Designing an antibody Fv against a Micromonospora hemerythrin domain protein

How does an antibody grip a surface crowded with arginines? This largely helical site on the hemerythrin HHE cation binding domain-containing protein from Micromonospora mixes them with acids, a histidine and exposed hydrophobic side chains. A binder must cover the greasy patches while offering partners to the charges it takes out of water.

Target sequence: MVTSPIQQPTTVLGRALAASGEPRWRERLIVHLGPVRQGFTEHVRITEGPAGRYADLLRTAPRLHRGVRLLVDEHAAIVAALAALQHAVGSSAVSAEEVREQAGNLLRALDRHRRRGADLLWEAYQADLGGGD

Starting design: VH: EVQLVESGGGLVQPGGSLRLSCAASGFTLRFYDINWVRQAPGKGLEWVSWIINIGNITYYADSVKGRFTISRDNAKNSLSLQMNSLRDEDTAVYYCAREPDEDYPFSIDVWGQGTTVTVSS VL: DIQMTQSPSSVSASVGDRVTITCRASQGVSNDLAWYQQKPGKAPKFLIYAASSLESGVPSRFSGSGSGTDFTLTISSLQPEDFATYYCLQLRSSGMTFGGGTKVEIK

Folding the sequences together gives this model.
Amino acid sequence: MVTSPIQQPTTVLGRALAASGEPRWRERLIVHLGPVRQGFTEHVRITEGPAGRYADLLRTAPRLHRGVRLLVDEHAAIVAALAALQHAVGSSAVSAEEVREQAGNLLRALDRHRRRGADLLWEAYQADLGGGD
Amino acid sequence: EVQLVESGGGLVQPGGSLRLSCAASGFTLRFYDINWVRQAPGKGLEWVSWIINIGNITYYADSVKGRFTISRDNAKNSLSLQMNSLRDEDTAVYYCAREPDEDYPFSIDVWGQGTTVTVSS
Amino acid sequence: DIQMTQSPSSVSASVGDRVTITCRASQGVSNDLAWYQQKPGKAPKFLIYAASSLESGVPSRFSGSGSGTDFTLTISSLQPEDFATYYCLQLRSSGMTFGGGTKVEIK
Repeated sequence: MVTSPIQQPTTVLGRALAASGEPRWRERLIVHLGPVRQGFTEHVRITEGPAGRYADLLRTAPRLHRGVRLLVDEHAAIVAALAALQHAVGSSAVSAEEVREQAGNLLRALDRHRRRGADLLWEAYQADLGGGD
Repeated sequence: EVQLVESGGGLVQPGGSLRLSCAASGFTLRFYDINWVRQAPGKGLEWVSWIINIGNITYYADSVKGRFTISRDNAKNSLSLQMNSLRDEDTAVYYCAREPDEDYPFSIDVWGQGTTVTVSS
Repeated sequence: DIQMTQSPSSVSASVGDRVTITCRASQGVSNDLAWYQQKPGKAPKFLIYAASSLESGVPSRFSGSGSGTDFTLTISSLQPEDFATYYCLQLRSSGMTFGGGTKVEIK
């Protein structure tokens, strides 16, 4: 059993964004943003936390430490983007179009982060199979 | 100018402890991964430890694992290497060494001048 | 851990000579190898990453080649400032490892 803590909440947020022409759209977006924030907090703990996945990865593949560094930097950027979006959705001074753009950028960043994380793990397995000589 | 300056070296008996410091200037330490590298008298370079930019991920050479602890204080633009249970073979010049942020990560682009640790009865 | 064997341990050469230094890894390291130059009493200086890529500001007379287990640093025409000790560094598995060094001395 291994499910990404952000996969389901991210999908639900994407559906909410697609419904942006409906009444009370911003209120519904706020409801779905909470689980994304919670899931991402858990993701950060699982990866960067004590005895986390990144430390385990570097124990066997230290050559990947720059890839780990990139993912850690993305964690900080995504946490900041989630906070900024939550503020924007709740602010009457921020237009619906601007909220949609921020949410879209966030969803693309989350998807890119997921793919880069998967690619890094694949690189570790490829090196074990191919680089072993 | 971009600099790393090590301090805290000295003479210590086997089994003793020392804490080395590395002060960064001319750049913001928070954006860089840092290594400690040592060089025994008349010998080659030996990598000792690495710490990620924000400080929560580290790794160590087998020869020092369990005895040495790398840490950083980004607010003070500094790092530390706590060395415990020191042995004769830990005698070396210790360098603090920066990895470049933007280019290929398999390198060290800035080295300090080194601080000398002598472990002797 | 991966052992890195450099050869020769020293070489005597004249200005203008072509100098070749080799580094052999006990296990394959792909191209995860770097080269450093160190002069007496000074910290090492970065030369080459990813086995063959020159760091910015490094003279083009330096070149690196190889992959897997066998790697070479070449100085095509030795200059007075190139008399130093050179180290390879592998970055592939847990525990980064430097080679033992090659001292390039004036003949």

All structures and binding outcomes here are computational predictions, and none has been measured. HC and LC mark the binder's heavy and light chains, numbered sequentially rather than by an antibody scheme.

At the start, HC W50, I52, I54, I57 and Y59 cover target Y54, L58, P62, H65 and V72. HC D33, HC D101 and LC D32 supply salt bridges to target R63, R66 and R69. Each mutant is made from the running best and compared with it.

1. Problem: What does HC Y32→Q do in CDR-H1? Solution: It is predicted to destabilize the complex. The tyrosine only grazes target R69, yet the mutant cannot be placed reliably on the target. So faint a contact does not explain the loss, though the ring may support its own loop.

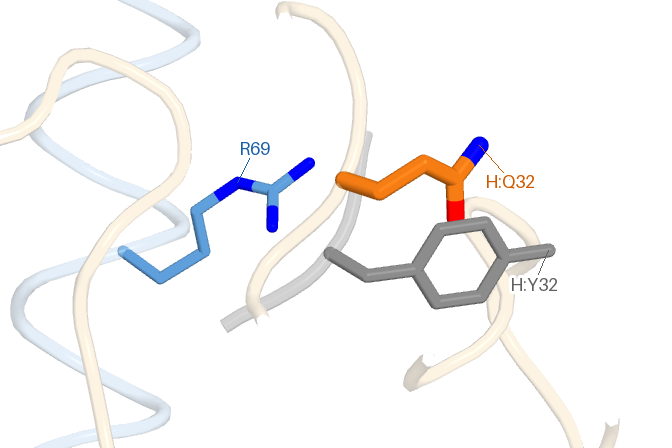
HC Y32→Q beside target R69, with the old side chain gray, the new one orange and the target blue. Only one of the repeated predictions is pictured each time, with dashes for its possible hydrogen bonds; the text counts only contacts that most of the models share.

2. Problem: How does LC R92→Q fare in CDR-L3? Solution: The prediction is a less stable complex. The arginine lies against target R63, and glutamine gives no dependable binding arrangement. Removing a positive charge next to another is evidently not enough to help here.

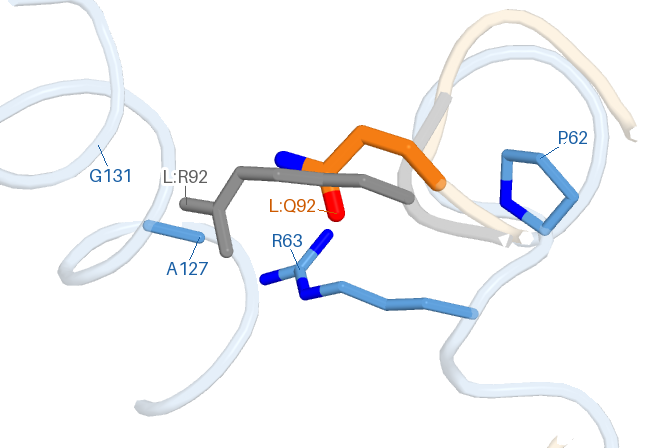
LC R92→Q, overlaid on the earlier pose, near target P62, R63, A127 and G131.

3. Problem: What follows from HC N53→Y + HC I57→L + LC S94→D? Solution: Together they are predicted to destabilize the complex. In CDR-H2, HC N53 hydrogen-bonds to target D73 and rests on R69, while HC I57 meets target Y54. LC S94 just brushes target P62. Losing the small polar asparagine may matter, but the mutant's placement is uncertain and no mutation can be singled out.

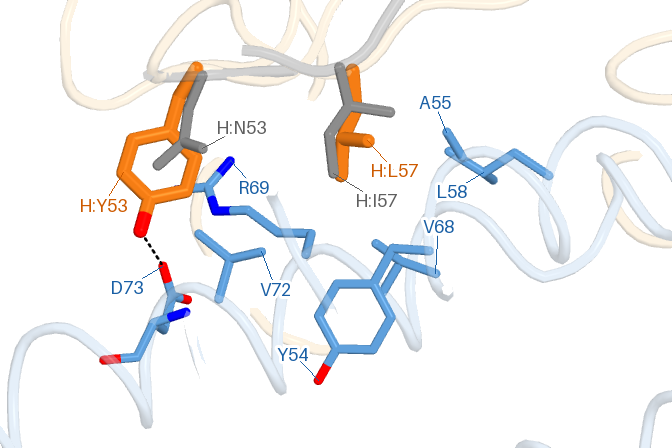
HC N53→Y + HC I57→L among target Y54, L58, R69, V72 and D73.

4. Problem: What about HC I54→Y + LC R92→Q + LC S94→A? Solution: Predicted stability falls, and the starting design remains the running best. A larger ring replaces the isoleucine on target V72, and LC position 94 loses its hydroxyl near target P62. No reliable bound structure emerges. LC R92→Q was unfavorable alone, so its companions cannot be judged.

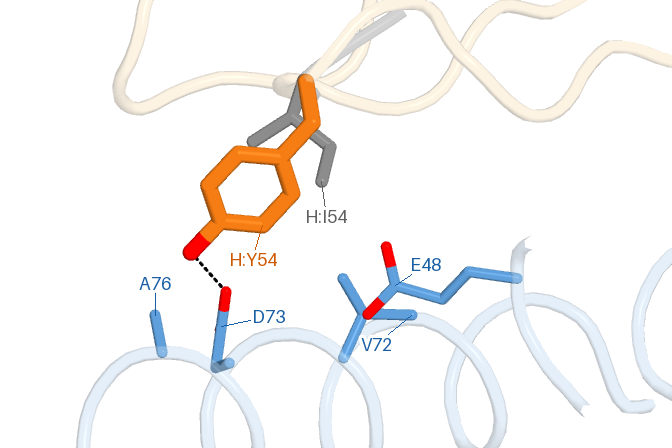
HC I54→Y with target E48, V72, D73 and A76.

5. Problem: What happens with LC L91→Y in CDR-L3? Solution: It is predicted to stabilize the complex and becomes the running best. Leucine scarcely reaches target P62 and R63, whereas tyrosine lies against R63 and hydrogen-bonds to it backbone to backbone. An aromatic ring suits arginine's long chain and flat charged end, which probably helps seat the loop. Elsewhere, HC E99 gains a salt bridge to target R66 and HC I57 reaches target E48, although HC K65 comes near the like-charged target R59.

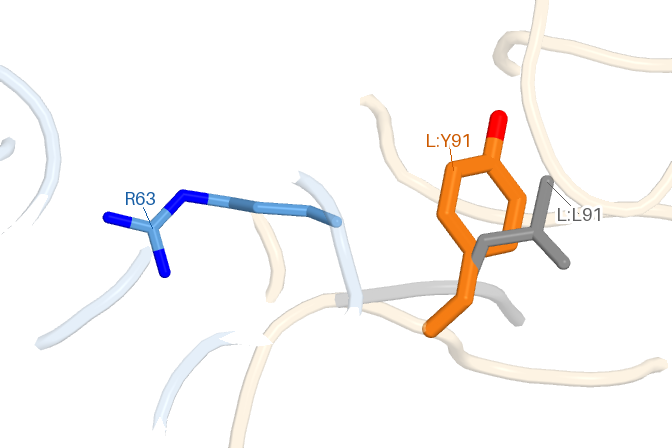
LC L91→Y next to target R63.

6. Problem: How does the complex respond to HC W50→L + HC I57→N + HC Y104→W? Solution: Strong destabilization is predicted, with no credible placement. HC W50 covers target L58 and H65, and HC I57 sits on target E48, Y54 and A55, while HC Y104 only skims target R66. Shrinking the tryptophan and making the isoleucine polar plausibly weakens the hydrophobic cover, though the effects are not separated.

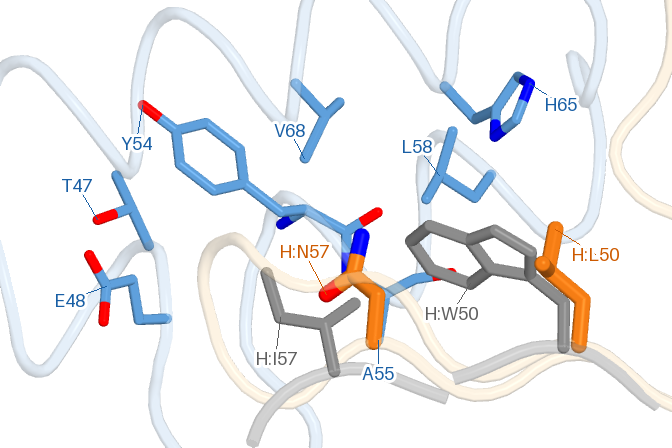
HC W50→L + HC I57→N, overlaid on the earlier pose, with target E48, Y54, A55, L58 and H65.

7. Problem: What is the effect of LC R92→S? Solution: It is predicted to destabilize the complex greatly. Despite their like charges, the arginine leans on target R63, and its backbone hydrogen-bonds to that residue. The serine mutant finds no convincing fit, suggesting that the loop, with its present neighboring residues, depends on the arginine.

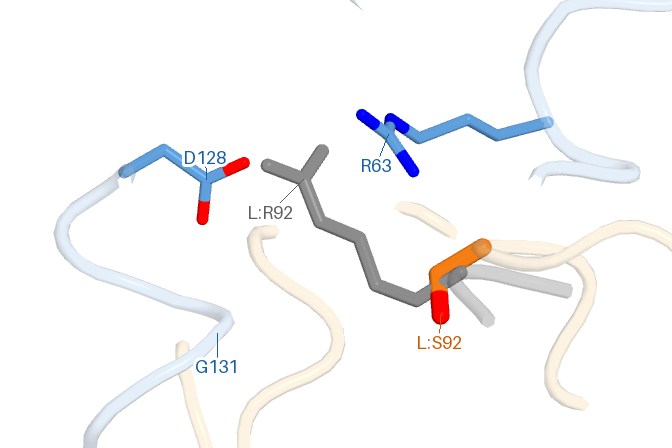
LC R92→S, overlaid on the earlier pose, near target R63, D128 and G131.

8. Problem: Where does HC D33→E + HC F106→L + LC S94→Y lead? Solution: The modelled complex is far less stable. HC D33 forms salt bridges with target R66 and R69, HC F106 covers target P62 and H65, and LC S94 shares a backbone hydrogen bond with target T60. A longer acid, a lost ring or added bulk could each disturb these contacts, and there is no trustworthy mutant structure to say which.

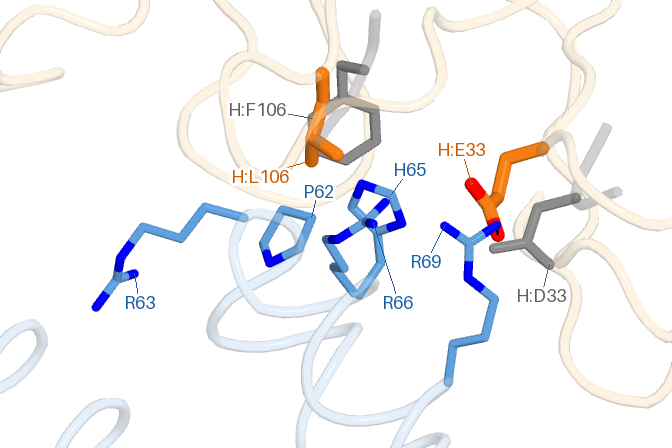
HC D33→E + HC F106→L facing target P62, H65, R66 and R69.

9. Problem: What comes of HC I57→N + LC G28→Q + LC R92→W? Solution: This set is predicted to destabilize the complex severely, leaving its geometry unresolved. It replaces both the isoleucine on target E48, Y54 and A55 and the arginine on target R63. It also adds a side chain where CDR-L1 passes target G130 to G132. Any of these could contribute.

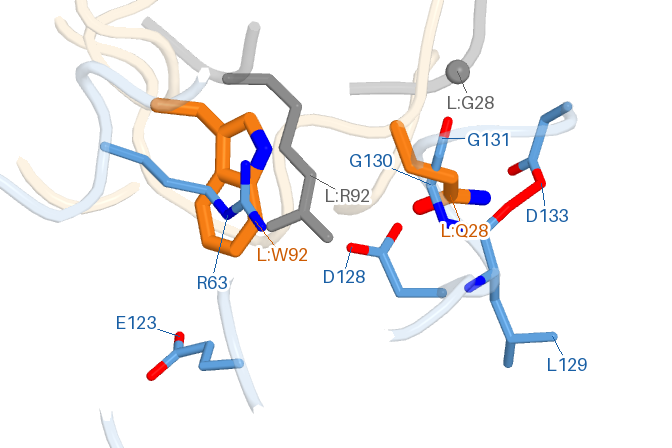
LC G28→Q + LC R92→W, overlaid on the earlier pose, near target R63, D128, G130 and G131.

10. Problem: How does LC R92→S + LC S93→K + LC S94→D fare? Solution: The combination is predicted to stabilize the complex and is carried forward. LC S92 keeps the backbone hydrogen bond to target R63 without the adjacent like charge, LC D94 keeps the backbone bond to target T60, and LC K93 lightly touches target T60 to R63. New hydrogen bonds join LC G95 to target R59 and HC Y59 to target H65. In exchange, HC Y59 leaves target P62, and HC D33 and E99 lose their salt bridges to target R66. Since LC R92→S alone was very unfavorable, the neighboring mutations probably change how the loop sits.

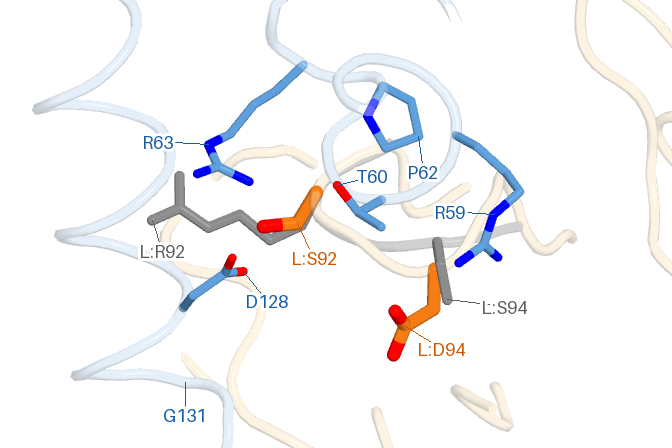
LC R92→S + LC S94→D along target R59, T60, P62 and R63.

11. Problem: What does LC S92→W do in this loop? Solution: It is predicted to destabilize the complex. Tryptophan retains the backbone bond to target R63 and spreads over R63, A127, G131 and G132, while LC S30 gains a backbone bond to target G132. The added contacts do not explain the result, though pinning a flexible, glycine-rich tail may carry a cost.

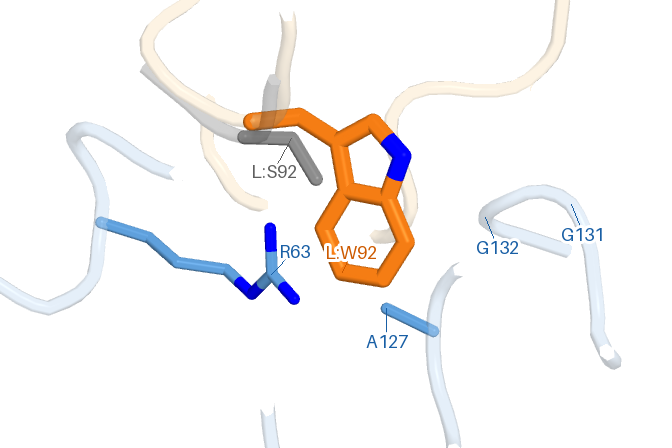
LC S92→W with target R63, A127, G131 and G132.

12. Problem: What about HC F106→L alone, in CDR-H3? Solution: The complex is predicted to lose stability. Leucine still contacts target H65, and HC D101 gains a salt bridge to target R66, but HC N56 loses its bond to the backbone of target E48. A flat ring may suit the histidine better than a branched chain does.

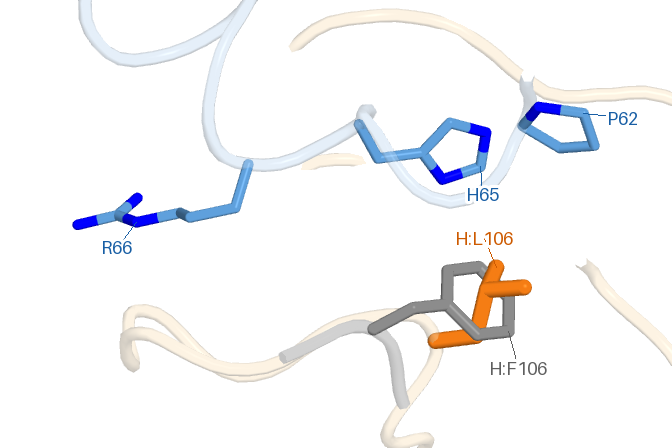
HC F106→L beside target P62, H65 and R66.

13. Problem: What happens with HC N53→L? Solution: A large destabilization is predicted. In the running best, asparagine hydrogen-bonds to target R69 and lies along it. Leucine is similar in size but has no polar group, and it makes no lasting target contact. HC W50 and N56 lose hydrogen bonds to target H65 and the E48 backbone, and HC I52 leaves target V72, although HC F106 reaches target P62. The amide therefore seems to help position CDR-H2 as a whole.

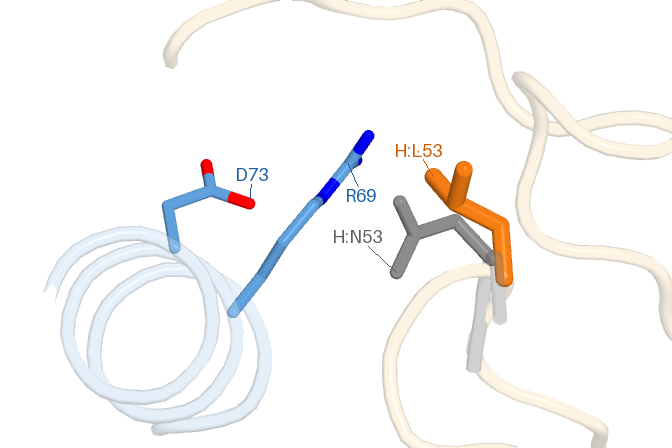
HC N53→L near target R69 and D73.

14. Problem: How does HC N56→S affect the complex? Solution: It is predicted to stabilize it, giving a new running best. This CDR-H2 asparagine hydrogen-bonds to both the side chain and the backbone of target E48. Serine keeps only the side-chain bond but nestles against the residue. A short hydroxyl is a good partner for a carboxylate, and the snugger fit may outweigh the lost bond.

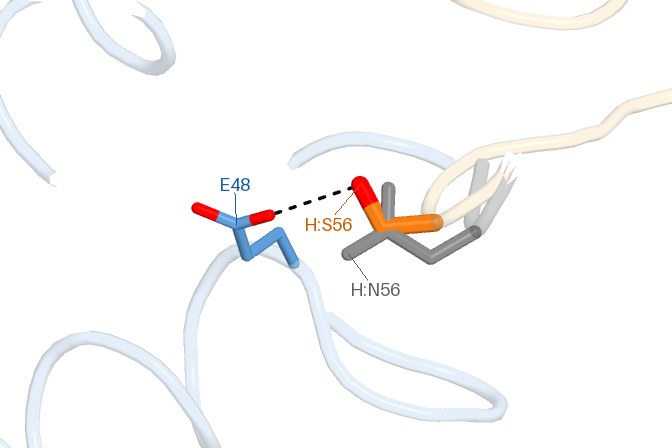
HC N56→S beside target E48.

15. Problem: What follows from HC Y104→N in CDR-H3? Solution: Predicted stability is essentially unchanged, and the mutation is not kept. Tyrosine hardly reaches target R66, and asparagine has no persistent contact. HC F106 gains contact with target P62 and R63 without net benefit, so HC position 104 looks peripheral.

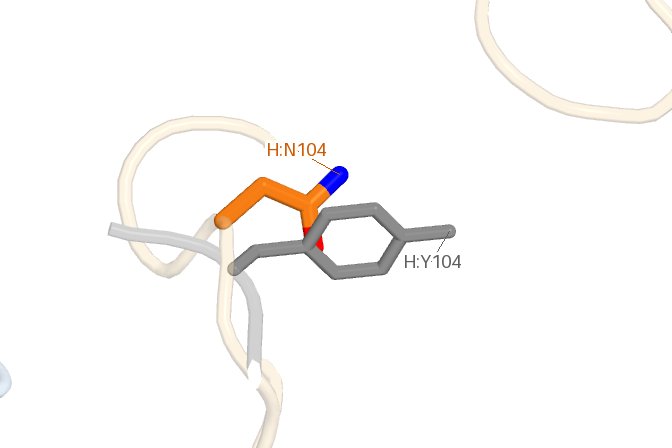
HC Y104→N, with no target residue near enough to draw.

16. Problem: What is the effect of HC I57→P? Solution: It is predicted to destabilize the complex sharply. Isoleucine rests on target E48, Y54 and A55, whereas the mutant cannot be positioned with confidence. Proline reaches less far, lacks a backbone NH and restricts the chain, so it may spoil both the contact and the shape of CDR-H2.

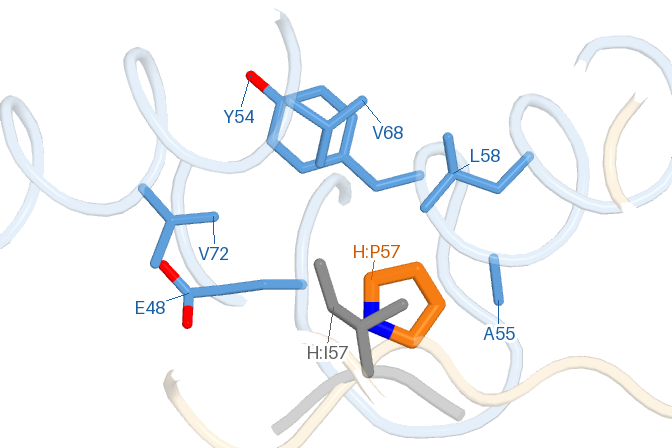
HC I57→P, overlaid on the earlier pose, with target E48, Y54, A55 and L58.

The best design overall is mutant 14, which carries HC N56→S + LC L91→Y + LC R92→S + LC S93→K + LC S94→D. Its complex is predicted to be far more stable than the starting one, with moderate confidence in the modelled interface.

Final design: VH: EVQLVESGGGLVQPGGSLRLSCAASGFTLRFYDINWVRQAPGKGLEWVSWIINIGSITYYADSVKGRFTISRDNAKNSLSLQMNSLRDEDTAVYYCAREPDEDYPFSIDVWGQGTTVTVSS VL: DIQMTQSPSSVSASVGDRVTITCRASQGVSNDLAWYQQKPGKAPKFLIYAASSLESGVPSRFSGSGSGTDFTLTISSLQPEDFATYYCLQYSKDGMTFGGGTKVEIK

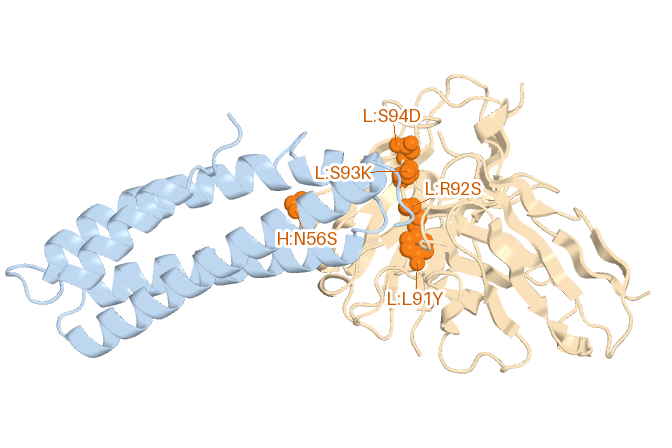
The whole final complex, with the target pale blue, the binder pale orange and side chains that differ from the start as orange spheres.

What does this target want from a binder? The predictions favor aromatic side chains at HC W50, Y59 and F106 around target L58 and H65, with hydrophobic HC I52, I54 and I57 over target V72, Y54 and A55. They also favor well-placed polar partners: HC D33 and N53 for target R69, HC E99 for target H65, and a small hydroxyl at HC S56 for target E48.

On the light chain, they favor aromatic LC Y91 against target R63 and a CDR-L3 backbone that hydrogen-bonds to target R59, T60 and R63. Small LC S92 is favored only in the company of LC K93 and D94, and in the final model that lysine bonds to the backbone of target A127.

The predictions argue against leucine at HC 53 or 106, proline at HC 57, glutamine at HC 32, and changing LC 92 on its own, even when a bulkier side chain there touches more of the target.